Designing a nanobody against an Elysia lipocalin-family protein

The target is a lipocalin/cytosolic fatty-acid binding domain-containing protein from Elysia, possibly a single domain of it.

Target sequence: MDAGFGKWKVDMDRSQGVEEYALASGTPKEYCTKEVISKSVVTISMDGDEFVSKTEVPGMPAREIRFKIGVPFEYEAADGRKFKITTTYEDGKIVETVVTDKGEEAVTVREFIGDEIKATTTSMGKTSVQYMVKA

Its site includes helix residues Y21, A22 and S25, a largely hydrophobic strand surface (I65, Y75, F83, I85, V98) with charged R63 and E96, and loops at G26–Y31, G59–P61 and A78–D79.

Starting nanobody: QVQLQESGGGLEQPGGSLRLSCATSGVTSRLDAIGWYRQAPGKQRELVATFLTKGPPLYADFVEGRFTISRDNAKNTVYLQMNGLRPEDTAVYYCHALEPLFTFIRALNYWGQGTQVTVSS

Numbering runs sequentially along each chain, without an antibody scheme. Substitutions are always in the binder, and target residues are marked as such. All structures and binding effects here come from computer prediction, with no laboratory measurement behind them.

1. Problem: Evaluate the effect of R30E/L101F/F104I/Y110L on affinity. Solution: Predicted affinity decreases sharply. In the starting design, R30 and L101 lie against target Y75, Y110 against target A78 and D79, and F104 grazes target T55. The candidate cannot be placed reliably, so contacts do not reveal which substitution hurts.

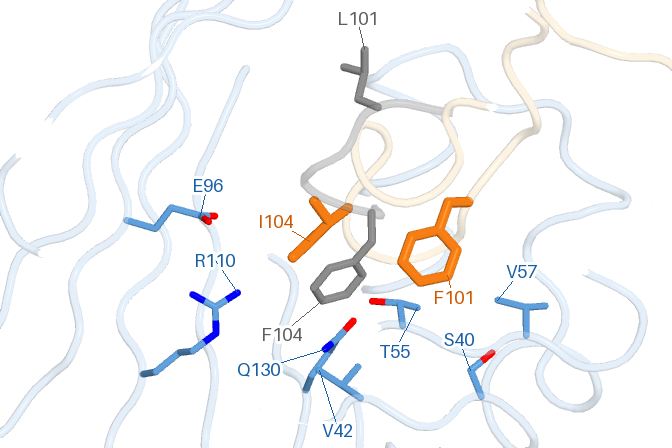
F104I and L101F near target T55, V57 and E96, with old side chains gray, new ones orange and target residues blue. Only one of the repeated predictions is pictured each time, with dashes for its possible hydrogen bonds; only those that persist from model to model count as bonds in the text.

2. Problem: How does G55A/F102W affect recognition of the target? Solution: Predicted recognition improves, and this becomes the running best. In CDR3, F102 touches target I65 and Y75; tryptophan keeps both and adds target F83, I85 and V98. Its larger ring plausibly covers this hydrophobic surface better. A55 in CDR2 only brushes target G59, though its share cannot be separated.

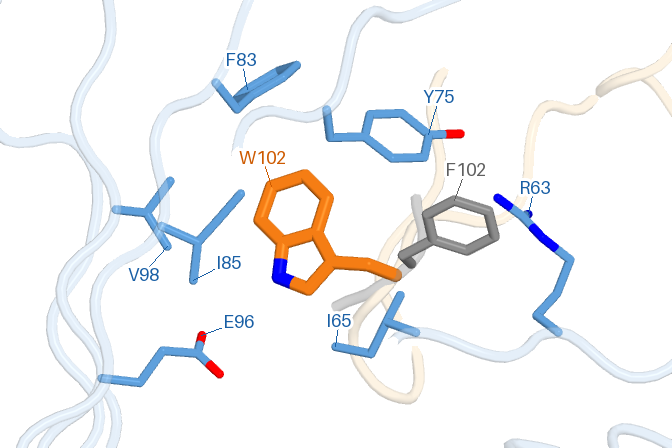
F102W among target I65, Y75, F83, I85 and V98.

3. Problem: Is binding worse or better with K54R/Y110F? Solution: Far worse, by prediction. K54 lies along target G59–P61, and Y110 rests on target D79. Both substitutions look conservative, keeping a positive charge and an aromatic ring, yet no dependable binding geometry emerges to explain the loss.

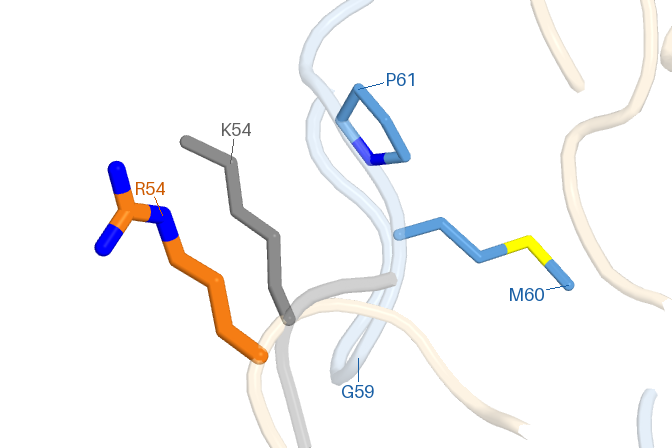
K54R laid onto the earlier design's pose, beside target G59, M60 and P61.

4. Problem: Tighter or looser binding after T53I/L101R/W102Y/Y110L? Solution: Much looser in the model. Beforehand, T53, L101 and Y110 touch target P61, Y75 and D79 respectively, while W102 covers the hydrophobic strands. Shrinking that ring and putting a charge beside it may be costly, but the candidate's placement is too uncertain to tell.

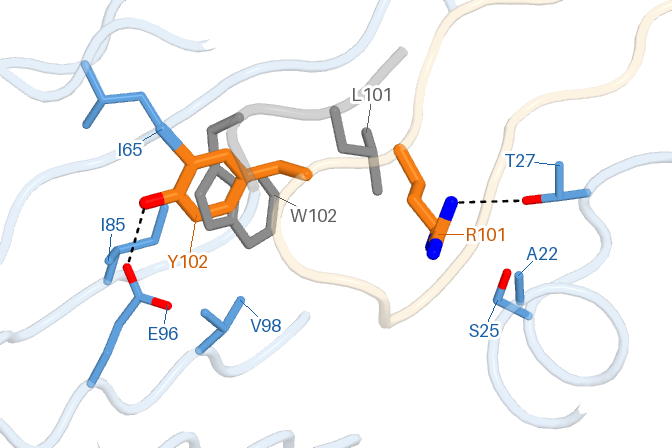
W102Y and L101R with target S25, I65, I85 and E96.

5. Problem: If we make K54L/I105L, do we lose affinity? Solution: No, we are predicted to gain it, and both substitutions join the running best. L54 keeps the backbone hydrogen bond to target G59 and the packing along that loop, so neither needs lysine's charge. L105 retains target A22 and T27 and reaches target I37, while A107 gains a backbone bond to target S25. Leucine's branching may fit the helices better.

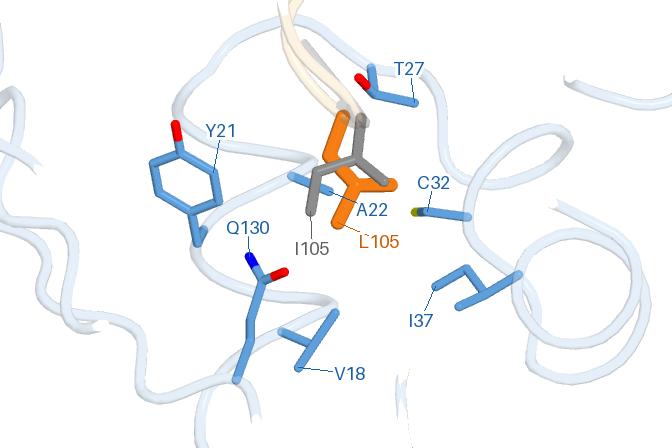
I105L near target A22, T27 and I37.

6. Problem: Make a call on E99W/W102Y: keep, cut, or indifferent? Solution: Cut; predicted binding worsens greatly. E99 hydrogen-bonds to target Y75 and the backbone of target A78. A bulky tryptophan probably cannot fill that polar role, and tyrosine offers less hydrophobic surface at 102. Without a trustworthy complex, either could be responsible.

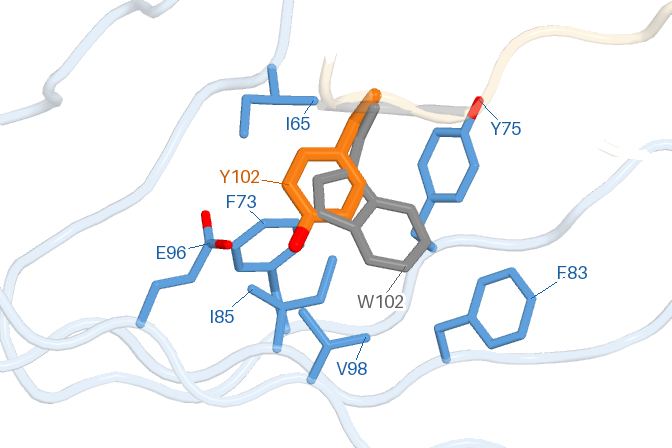
W102Y among target I65, Y75, F83 and E96.

7. Problem: Evaluate the effect of R30S/P100F/L101F/L108M on affinity. Solution: Computed affinity decreases. S30 loses the bond to the target E76 backbone, F100 shifts its packing from target R63 to T27, and M108 gives up target R81. F101 gains target F83 while W102 loses it, suggesting that the neighbouring rings compete for space.

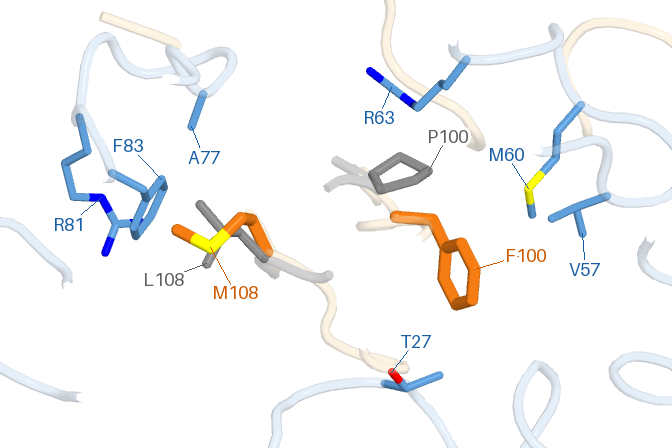
P100F and L108M with target T27, R63, R81 and F83.

8. Problem: What does L52P/P100L/T103D/F104G do to recognition? Solution: Modelled recognition improves, and all four enter the running best. L100 extends the packing from target R63 to V57 and M60. P52 keeps target Y31, now also touched by binder A33 and T50, and D103 grazes target T55. Glycine surrenders F104's broad contact with target V10, I37, S40, T55 and V57. Removing a proline and adding a glycine may let CDR3 settle better, but no substitution is isolated.

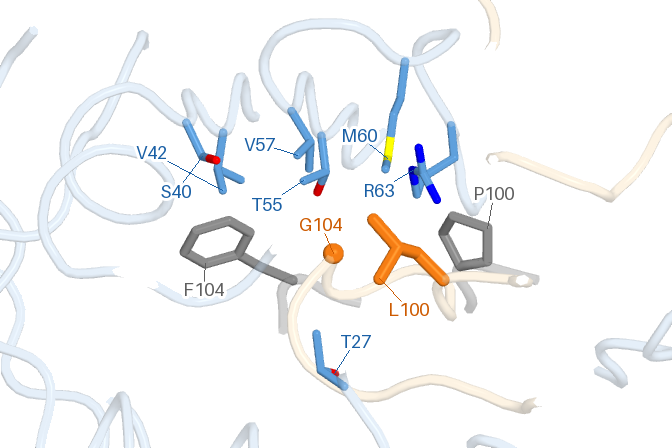
F104G and P100L near target T55, V57, M60 and R63.

9. Problem: Is binding worse or better with A33T/L58V/D103Y/R106K? Solution: Much worse, as computed. Y103 reaches target V98, and K106 trades target Y21 for a salt bridge to target E105. However, binder positions 33, 50 and 52 all stop packing against target Y31, and V58 loses a faint touch on target E30. The new contacts apparently do not compensate.

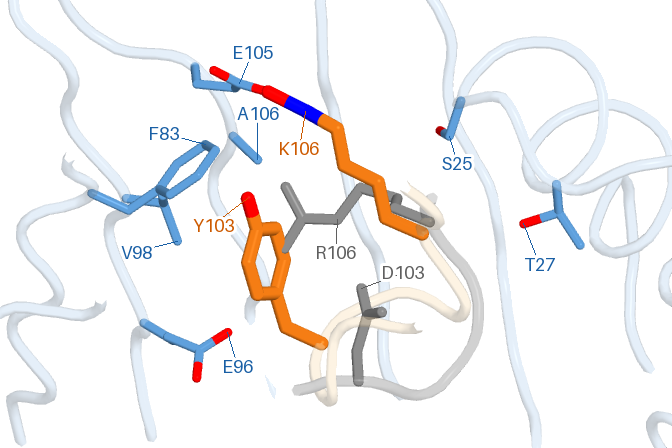
R106K and D103Y with target S25, V98 and E105.

10. Problem: Tighter or looser binding after W102Y/R106L? Solution: Far looser, the prediction says. Tyrosine still hydrogen-bonds to target E96 but loses target F83 and the backbone bond to target T55. L106 keeps target Y21 and drops S25. Tyrosine seems an incomplete stand-in for tryptophan, although R106L may contribute.

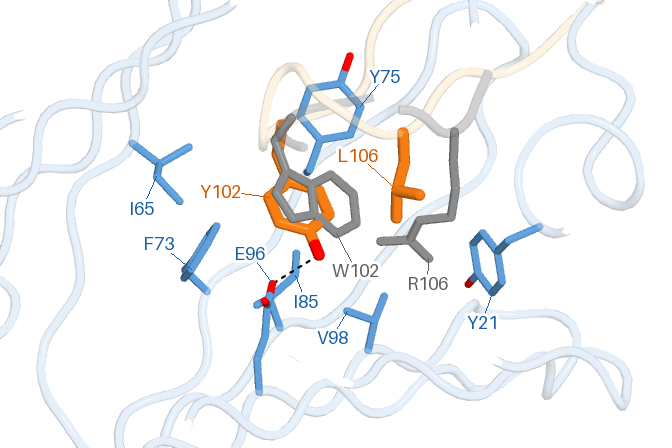
W102Y and R106L with target Y21, I65, Y75 and E96.

11. Problem: If we make R30S/R106S, do we lose affinity? Solution: No, predicted affinity is about the same, and the running best stays unchanged. R30's contacts with target Y75 and E76, and R106's with target Y21 and S25, give way to glancing touches. Neither long, charged side chain appears essential.

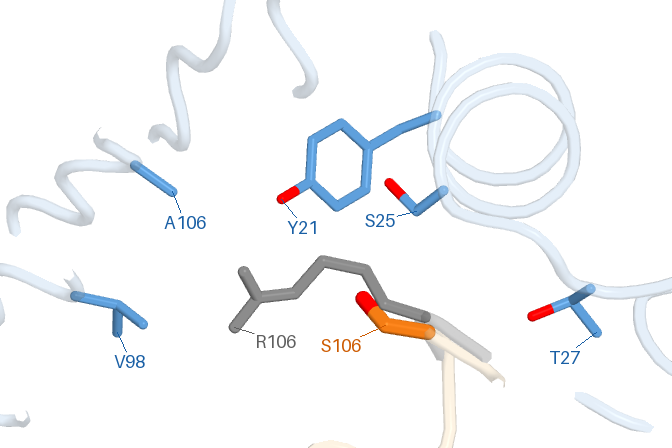
R106S near target Y21, S25 and T27.

12. Problem: Keep, cut, or indifferent for A107N/N109M? Solution: Cut; modelled binding falls steeply. N107 still touches target T27 but loses the backbone-to-backbone bond with target S25. M109 exchanges a hydrogen bond to the target G26 backbone for packing on target P28. This stretch of backbone probably suits close hydrogen bonding better than added bulk.

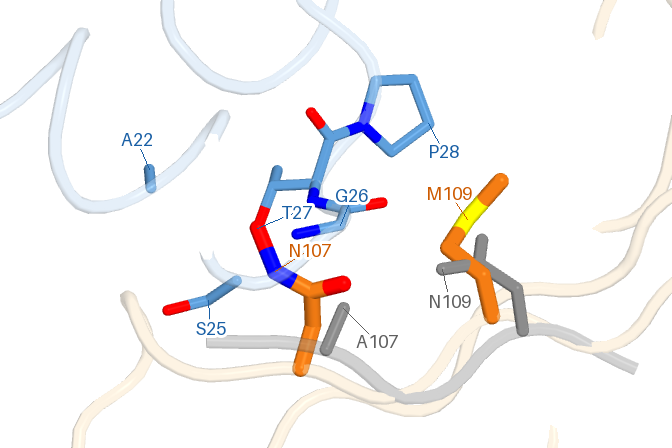
A107N and N109M beside target S25, G26, T27 and P28.

13. Problem: Evaluate the effect of L31T/L105K on affinity. Solution: Expected affinity decreases greatly, and the complex cannot be modelled with confidence. L31 only skims target A78, whereas L105 nestles among target V18, Y21, A22 and I37. A charge in that hydrophobic patch is the likelier cause, though this is inference.

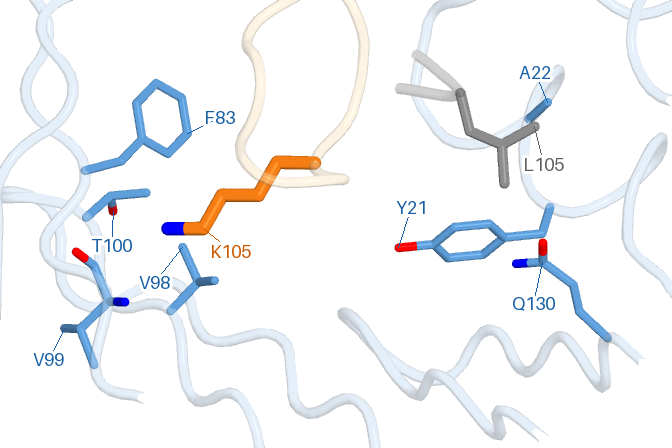
L105K laid onto the earlier design's pose, with target Y21, A22 and F83.

14. Problem: How well does the binder recognise the target after D32Q/N109V? Solution: Predicted recognition suffers. In CDR1, neutral Q32 adds packing but replaces the salt bridge to target R63 with a hydrogen bond. V109 touches target P28, but its side chain cannot bond to target G26. The extra packing seems not to repay these polar losses.

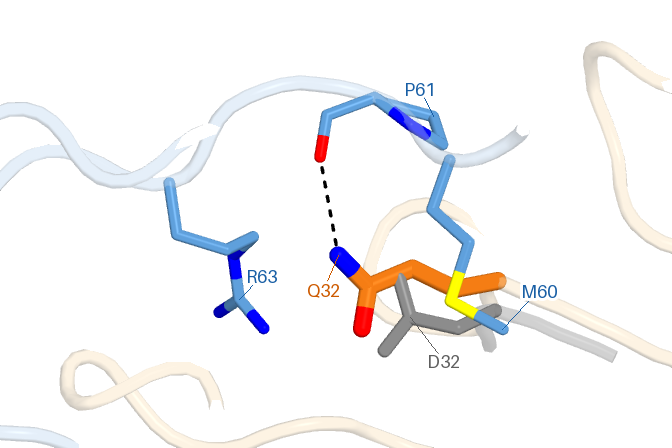
D32Q beside target M60, P61 and R63.

15. Problem: Is binding worse or better with F51L/L54Y? Solution: Neither; it is computed to be essentially unchanged, and the pair is not adopted. Position 51 hardly reaches target Y31 either way. Y54 repeats leucine's backbone bond and packing along target G59–P61, suggesting that this loop accepts quite different side chains.

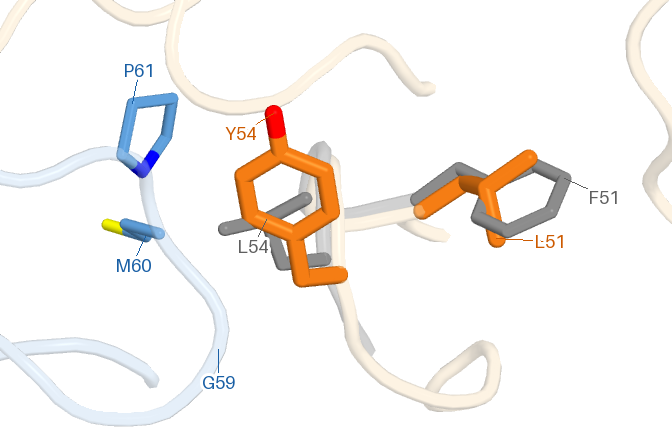
L54Y and F51L with target G59, M60 and P61.

16. Problem: Tighter or looser binding after D32E/F51Q/L54V/Y110W? Solution: Much looser, by prediction. E32 preserves the salt bridge to target R63, and W110 stays on target A78 and D79. The main visible losses are in CDR2: V54 retains only target M60, Q51 makes no stable contact, and T50 and P52 stop packing against target Y31. Short, beta-branched valine may suit position 54 poorly, but it is not tested alone.

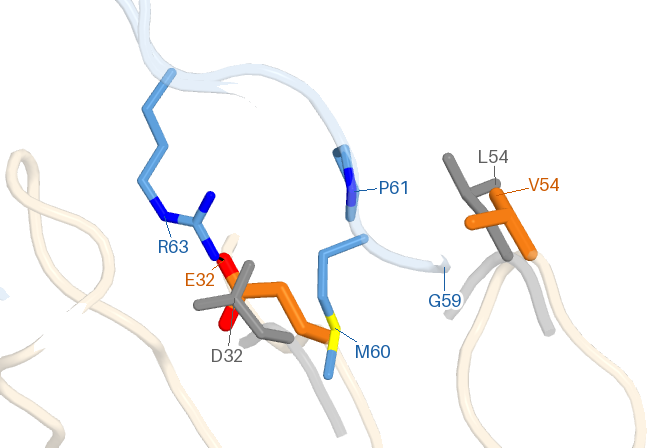
L54V and D32E near target G59, M60, P61 and R63.

17. Problem: If we make V27A/E99K/L101V/Y110R, do we lose affinity? Solution: Yes, predicted affinity falls. A27 and R110 let go of target A78, and V101 only grazes target F83. K99 reverses the charge and loses the hydrogen bonds to target Y75 and A78. Several losses on this side of the site probably add up.

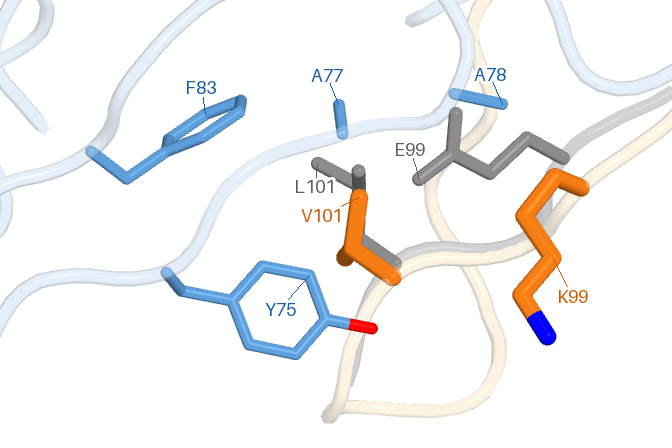
E99K and L101V with target Y75, A77, A78 and F83.

18. Problem: What is the call on V27Y/T53V: keep, cut, or indifferent? Solution: Indifferent; modelled binding is flat, and the running best stands. Y27 keeps target A78 and adds A77 without evident benefit. V53 rests on target P61 as threonine does, so the hydroxyl seems dispensable.

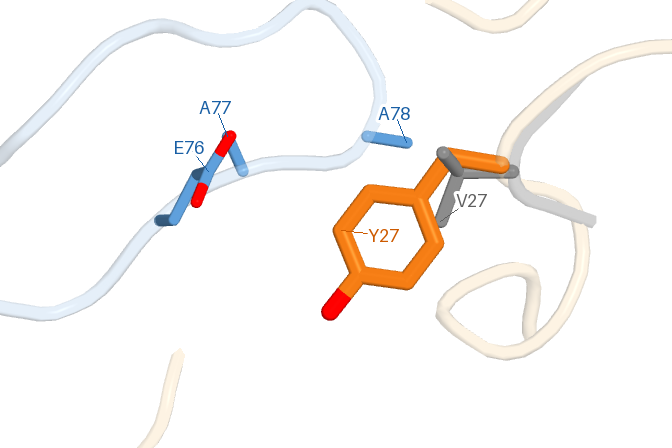
V27Y beside target E76, A77 and A78.

The overall best is candidate 8, which carries L52P/K54L/G55A/P100L/F102W/T103D/F104G/I105L. It is predicted to bind far better than the start, with a confidently modelled interface.

Final sequence: QVQLQESGGGLEQPGGSLRLSCATSGVTSRLDAIGWYRQAPGKQRELVATFPTLAPPLYADFVEGRFTISRDNAKNTVYLQMNGLRPEDTAVYYCHALELLWDGLRALNYWGQGTQVTVSS

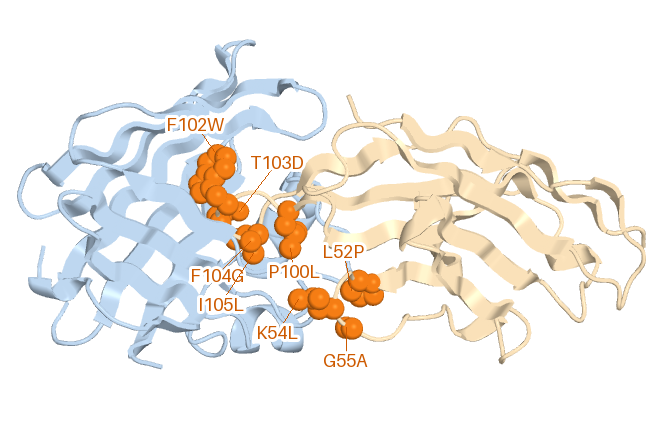
The whole final complex, with the target pale blue, the binder pale orange and side chains that differ from the start as orange spheres.

The predictions favour a hydrophobic CDR3: tryptophan at 102 against the target's strands, leucine at 105 against its helices, and leucine at 100 against target V57, M60 and R63. Polar contacts surround this core, with D32 pairing with target R63, E99 bonding to the target A78 backbone, and small A107 and polar N109 holding the target S25–G26 backbone. In CDR2, they favour packing around target Y31 and a residue at 54, such as leucine or tyrosine, that preserves the backbone bond to target G59. Binder positions 27, 30, 53 and 106 tolerate some change.

They disfavour tyrosine at 102, lysine at 105, hydrophobic residues at 109, and replacing E99 or Y110, which rests on target A78 and D79. Each of these warnings comes from substitutions made in combination, so its individual weight remains uncertain.